Minibinder variants against a Rhodobacterales nucleoside diphosphate kinase regulator

Target sequence: MTNAQHVRVPNSFAYDTTPENHLNDAEFFLRPSDRADIEWLLSRDDPAARNMPRLVEQILRYKMRTAGKAIGKGIDQIALPMKRITYSESNGPVRKGILTMSIVERPGRIPVGSQLGATLLGMSRHQEEPLKKEDGRTVIVGVLKIETVEPV

Starting binder, 89 residues: SLTAREIIEKGMEDPALRRIIEKHGRRLRAALARPDVTADEALKILDEFYDELLEVYKAAGGNPEKKRVTFQLGQIASAIEKAVRKAAE

A model of the two together, with the target as the first chain:
Amino acid sequence: MTNAQHVRVPNSFAYDTTPENHLNDAEFFLRPSDRADIEWLLSRDDPAARNMPRLVEQILRYKMRTAGKAIGKGIDQIALPMKRITYSESNGPVRKGILTMSIVERPGRIPVGSQLGATLLGMSRHQEEPLKKEDGRTVIVGVLKIETVEPV
Amino acid sequence: SLTAREIIEKGMEDPALRRIIEKHGRRLRAALARPDVTADEALKILDEFYDELLEVYKAAGGNPEKKRVTFQLGQIASAIEKAVRKAAE
């Protein structure tokens, strides 16, 4: 009898589910290749990289230091570069964009080197995190869906 | 703050959310009753639940309470997903 191959989970929505425990779990997850790409992004010496806001750089460096490893099948449910992220701000309108390993804003894309992109990077589905807006307000961004971008 | 039970009860007050909760709750219970169920089977049911929740969230328009309850149902699904993935380790 093997005990590693069968799922033993709480009854679905029967109220026996324990709320998520954050004490020893990583808050964010990155692929090893994403760590290397972020390090490259932060090491660039061009005008876009030099003008990256300090808060954005701090978020990216924090995530490189503290993120868990995004490996295996769960990777599809983590907001990582080249995925389409469906999100909302403070339970507002649904918005979408493709997270990209870049700094410069482009339509339909969310640069990792932006406040929104750095905040989304490494978040799991239905995770919420504070996002500081350019006008100084703070909103809560929540991830609703994560899709692999189809080739073509 | 609301417990998972209180969030589900709140969701059951809305006809669209009630249908989704009952549908996927039955599916997940049936799957988990099988001794040979895989994590992938349970996760597929959860993915479909998330997708239907997203459609309700989009349709909720200017109803922030319904949007919040819908998001919170997604957080309950996320806790179950985490438990499913941990059990498969």

The site on this nucleoside diphosphate kinase regulator had two main parts. One was a long loop near the target's N-terminus, including V9, F13, Y15 and P19, which faced binder helices 1, 2 and 4. The other was a surface of strands and adjoining loops, including target S88, V94, R125, H126, E128, L144 and K145, which faced helices 3 and 4. Nothing was measured in a lab: both the structures and the effect of each edit were computed predictions.

1. R68H/I80N was predicted to be harmless, with no real change from the starting design, which was kept. Both positions lay in binder helix 4. R68 had only grazed target N91 and E128, and H68 made no lasting contact. I80 had rested against target F13, as did the more polar N80. There may have been little to lose at 68, while asparagine seemed able to fill the space at 80.

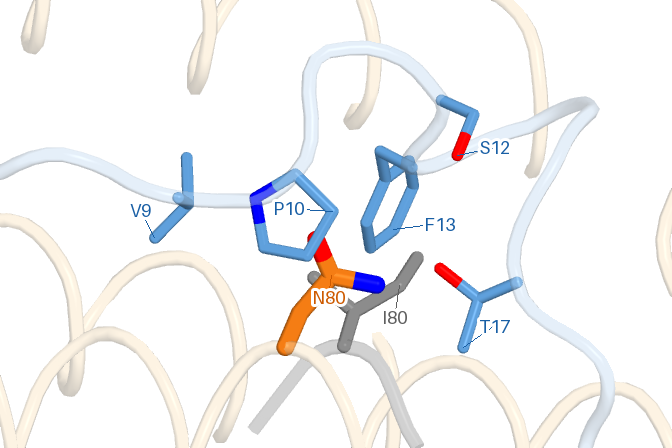
I80N near target V9, P10, S12, F13 and T17, with the old side chain in gray, the new one in orange and target residues in blue. Only one of the repeated predictions is pictured each time, with dashes for its possible hydrogen bonds; some don't hold up in repeat predictions, and the text doesn't count them.

2. F71P/A87Y came out far behind the start in the prediction. In helix 4, F71 had lain against target H126, E128, G142 and L144, whereas A87 only brushed target H6 and R8. The variant could not be placed reliably on the target. Proline removes the aromatic ring and tends to break helices, so F71P was the likelier cause, although this step did not separate the edits.

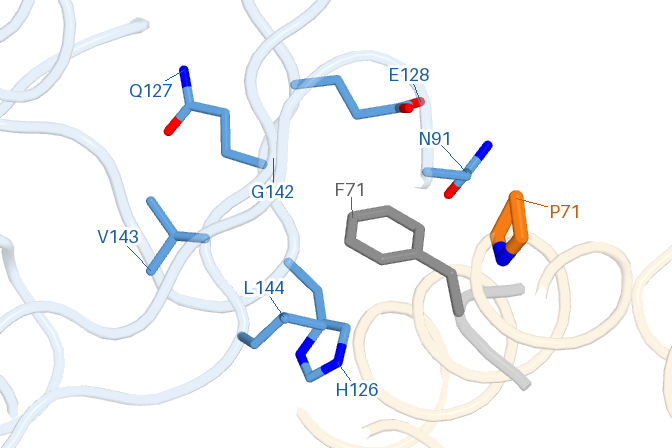
F71P laid onto the earlier design's pose, with target H126, E128, G142 and L144 among the residues drawn.

3. L54K was predicted to be very harmful and was dropped. L54, in helix 3, had sat against target L144 and K145, and with lysine there the binding arrangement became uncertain. The edit probably cost a hydrophobic contact while also bringing a positive charge next to that of target K145.

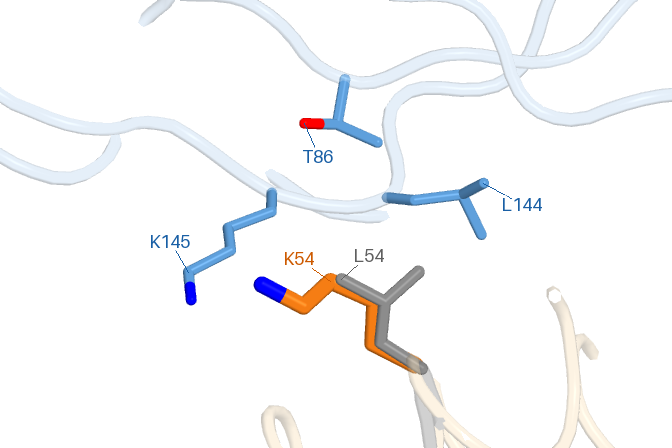
L54K laid onto the earlier design's pose, beside target T86, L144 and K145.

4. I8W/I76V came out ahead in the prediction and became the best design so far. In helix 1, I8 had touched target F13 and Y15; W8 kept the Y15 contact and hydrogen-bonded to the backbone of target A14. In helix 4, I76 had met target F13, while the shorter V76 met target P19. Binder R85 also gained a hydrogen bond to the backbone of target K73. The pair may have fitted the target's N-terminal loop better, but neither edit could be credited alone.

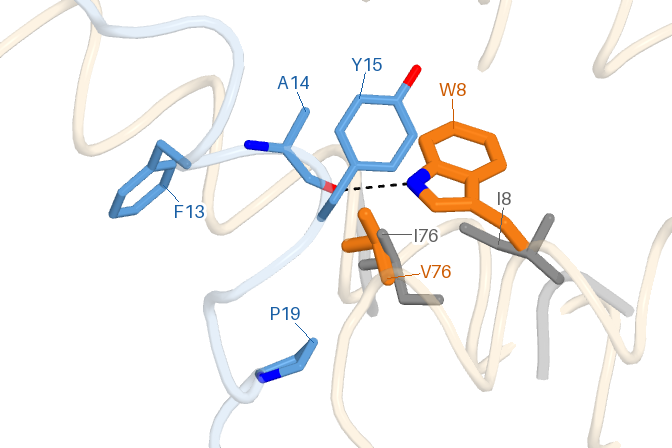
I8W and I76V with target F13, A14, Y15 and P19.

5. K67R was predicted to be helpful and was carried forward on top of I8W/I76V. At this helix 4 position, lysine and arginine both hydrogen-bonded to the backbone of target G92. Elsewhere, binder S78 and R85 lost their hydrogen bonds to the backbone of target R125 and K73, respectively. The contacts did not explain the gain.

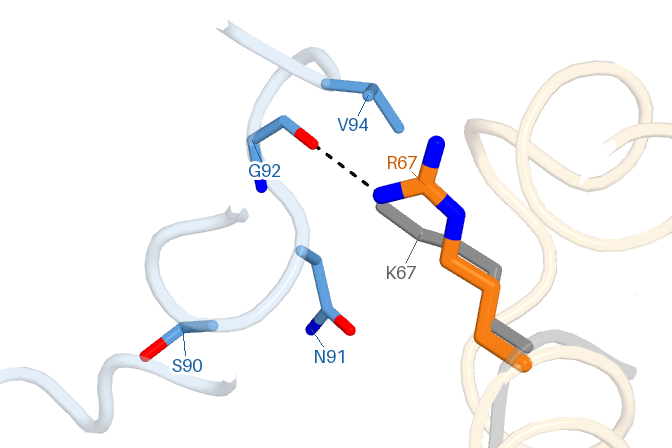
K67R beside target S90, N91, G92 and V94.

6. With L2F/Y57R/R85E, the prediction fell far behind the best design so far. Binder L2, in a loop, had scarcely reached target T18 and P19. Y57, in helix 3, had hydrogen-bonded to target S88 and nestled against V94 and L144, and R85, in helix 4, had leaned on target G74. No dependable complex was predicted for the variant. Trading an aromatic ring for a charge on a largely hydrophobic patch was a plausible cause, though the charge reversal at 85 or the edit at 2 could have contributed.

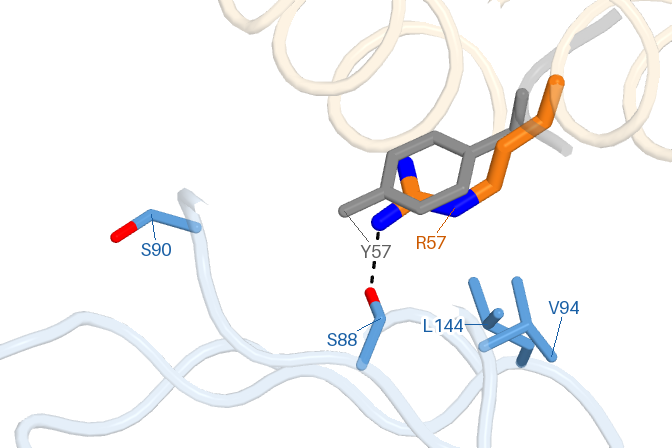
Y57R with target S88, S90, V94 and L144.

7. L2S/R5L was predicted to be harmful, so the step 5 design stayed. R5, in helix 1, had formed a salt bridge with target D16, lain against target Y15 and shared a backbone hydrogen bond with it. L5 held no stable contact, and position 2 remained peripheral as serine. Binder A4 also lost touch with target Y15, and binder A83 with target V9. Leucine cannot pair with an aspartate, which suggested that removing the arginine loosened the modelled hold on this loop.

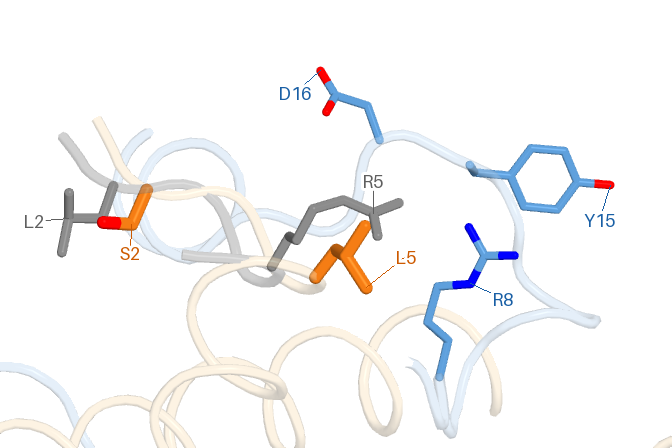
R5L and L2S with target R8, Y15 and D16.

8. W8V/Y50M/R67L came out ahead in the prediction, and all three edits were carried forward. V8 gave up the tryptophan's hydrogen bond and its contact with target Y15, settling against target F13 and A14. M50, in helix 3, covered target R125 and H126 as the tyrosine had. L67 rested on target N91 in place of the arginine's hydrogen bond to target G92. Binder H24 and F49 now reached target F13, and binder L32 reached target N11, while some contacts with target Y15 and V7 disappeared. A smaller residue at 8 may have let the helices close around F13, but the edits were not tested separately.

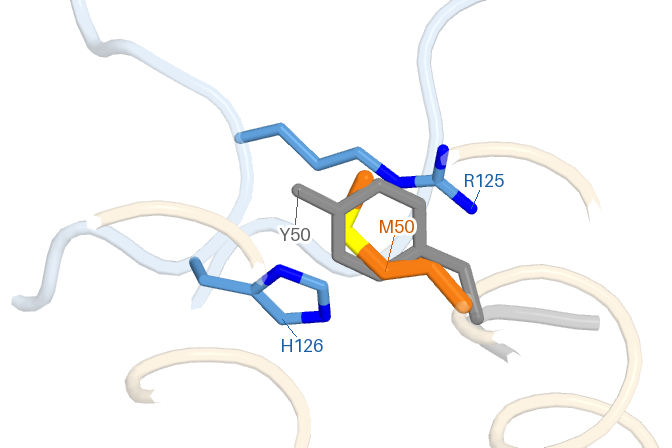
Y50M beside target R125 and H126.

9. M50T/D51W/L67S was predicted to do great harm and was not kept. D51, in helix 3, had formed salt bridges with target R125 and K145, whereas W51 merely lay against target K145 and E147. T50 kept the methionine's contacts and added hydrogen bonds to target R125 and K145, and S67 hardly reached target N91. Binder E81 gained a salt bridge with target R125, while binder R85 lost one with target D76. The new bonds probably could not replace a negative charge between two basic residues, although the smaller side chains at 50 and 67 may also have mattered.

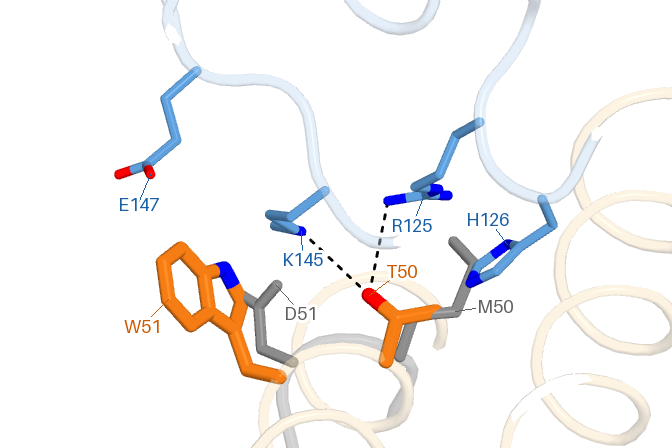
M50T and D51W with target R125, H126, K145 and E147.

10. R29H came out about level in the prediction, leaving the step 8 design in place. R29, in helix 2, had skimmed target N11 and S12, and H29 sat more closely against N11. Meanwhile binder L32 parted from target N11, binder I80 from target P10, and binder R85 from its salt bridge with target D76. These changes may have been minor or may have offset one another.

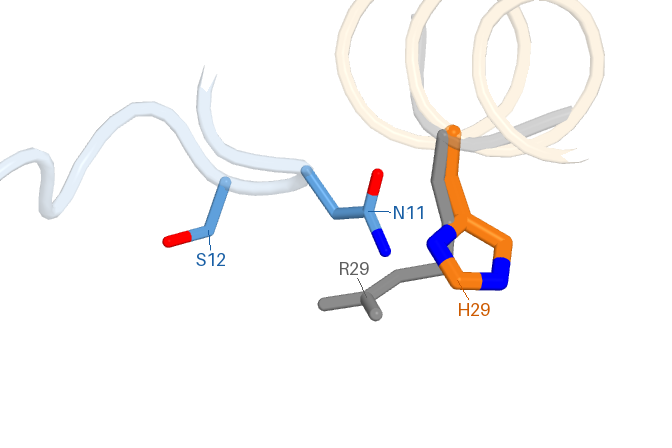
R29H beside target N11 and S12.

11. T38E/L46M was predicted to be harmless but offered no gain, and it was not adopted. Binder loop position 38 had no persistent target contact with either residue. In helix 3, M46 touched target F13 as L46 had, consistent with one hydrophobic side chain standing in for another. The binder shifted on the target, and its V8, H24 and L32 lost contact with target A14, F13 and N11, respectively, at no evident cost.

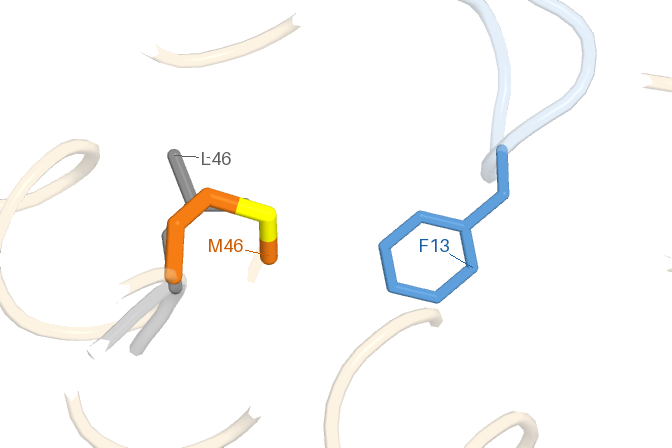
L46M next to target F13.

12. L67N made little difference to the prediction, and leucine was retained. N67 still lay against target N91 and added a hydrogen bond to its backbone, and binder R68 also came into contact with N91. A polar side chain gives up bonds to water when it bonds to a partner, which might explain why the added hydrogen bond brought no advantage.

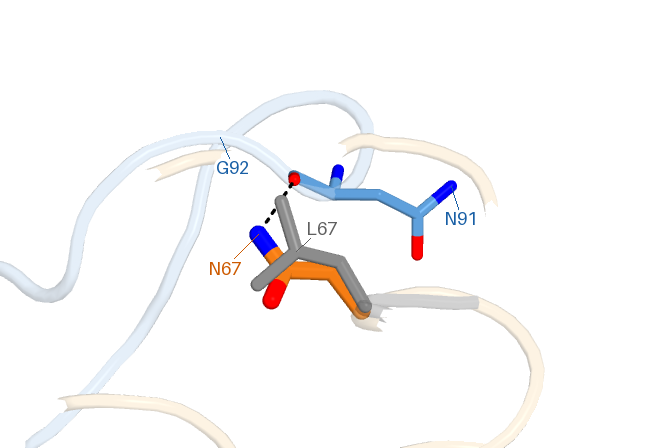
L67N beside target N91 and G92.

13. F71A came out far behind the best design so far in the prediction. The phenyl ring had spanned target H126, E128, G142 and L144, and without it the binder had no well-defined position on the target. Alanine suits a helix, so this single edit pointed to the ring itself. Its loss could have been enough to explain step 2, even without helix distortion by proline.

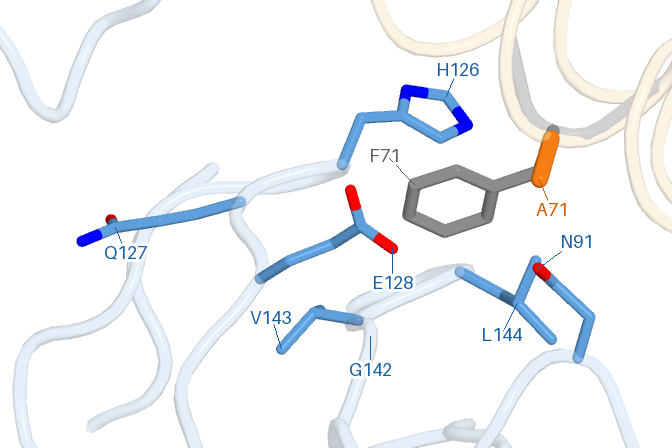
F71A laid onto the earlier design's pose, with target H126, E128, G142, L144 and their neighbours.

14. V37S/G74N/Q75N was predicted to be severely harmful and was discarded. Binder V37, in a loop, had made only glancing contact with target Q5. In helix 4, the backbone of G74 had hydrogen-bonded to target H126, while Q75 lay against H126 and hydrogen-bonded to its backbone and to target E128. The variant yielded no trustworthy placement. A side chain at 74 may have crowded H126, and the shorter amide at 75 may have fallen short of its partners, but the separate effects were unknown.

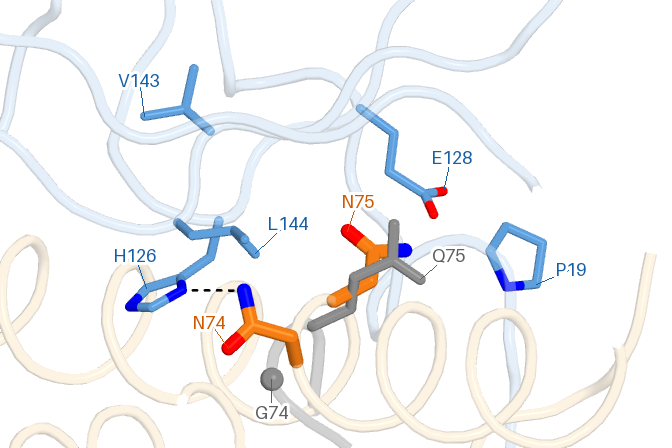
Q75N and G74N with target P19, H126, E128, V143 and L144.

15. R34L was predicted to be neutral and was not carried forward. Neither arginine nor leucine at this binder loop position engaged the target consistently, which probably explained why removing the charge mattered so little. Nearby, binder L32 lost its contact with target N11.

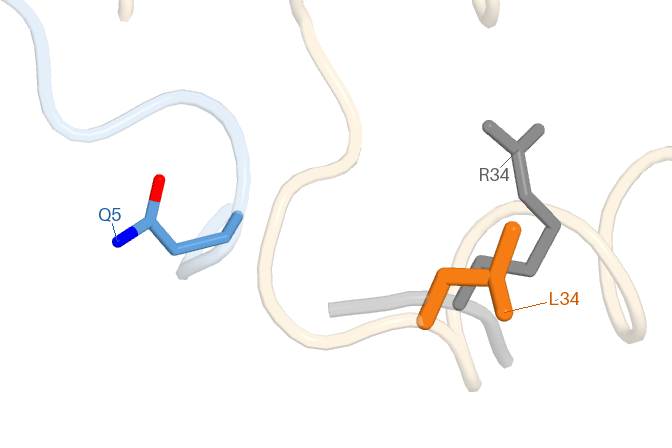
R34L with target Q5.

The best design overall was that of step 8, which differed from the start by I8V/Y50M/K67L/I76V and came out far ahead of it, with a confidently predicted interface.

Final binder: SLTAREIVEKGMEDPALRRIIEKHGRRLRAALARPDVTADEALKILDEFMDELLEVYKAAGGNPEKLRVTFQLGQVASAIEKAVRKAAE

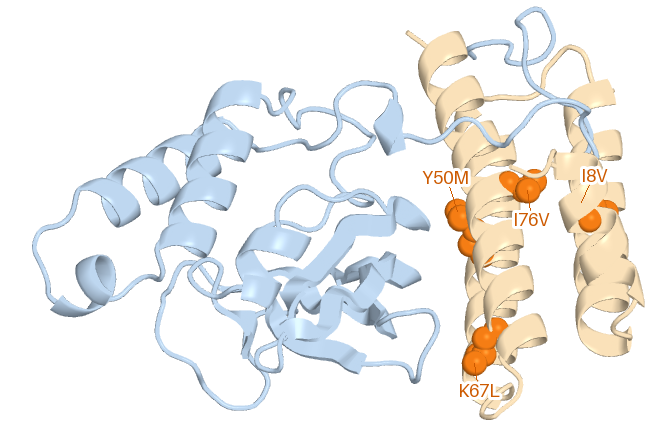
The whole final complex, with the target in pale blue, the binder in pale orange and the side chains that differ from the start as orange spheres.

On the target's strands, the predictions favored an aromatic ring at binder position 71 and a hydrophobic side chain at 54, both against target L144 and both supported by single edits. Combined edits suggested, less firmly, keeping binder Y57 against target S88 and V94, an acidic residue at 51 between target R125 and K145, and glycine at 74 and glutamine at 75 beside target H126.

Along the target's N-terminal loop, the favored design surrounded target F13 with mostly hydrophobic binder residues, including V8, L28, L46, F49, V76 and I80, and paired binder R5 with target D16. This pocket tolerated methionine at 46 and, in the starting design, asparagine at 80. Binder positions 29, 34, 38 and 68 also accepted the edits tried. At 67, arginine was preferred to lysine, and in a later design leucine and asparagine did about equally well.

The predictions argued most clearly against removing the ring at 71 or placing lysine at 54. They also disfavored the combinations that replaced binder R5, D51, Y57 or the G74 and Q75 pair, and they did not reliably reward added hydrogen bonds.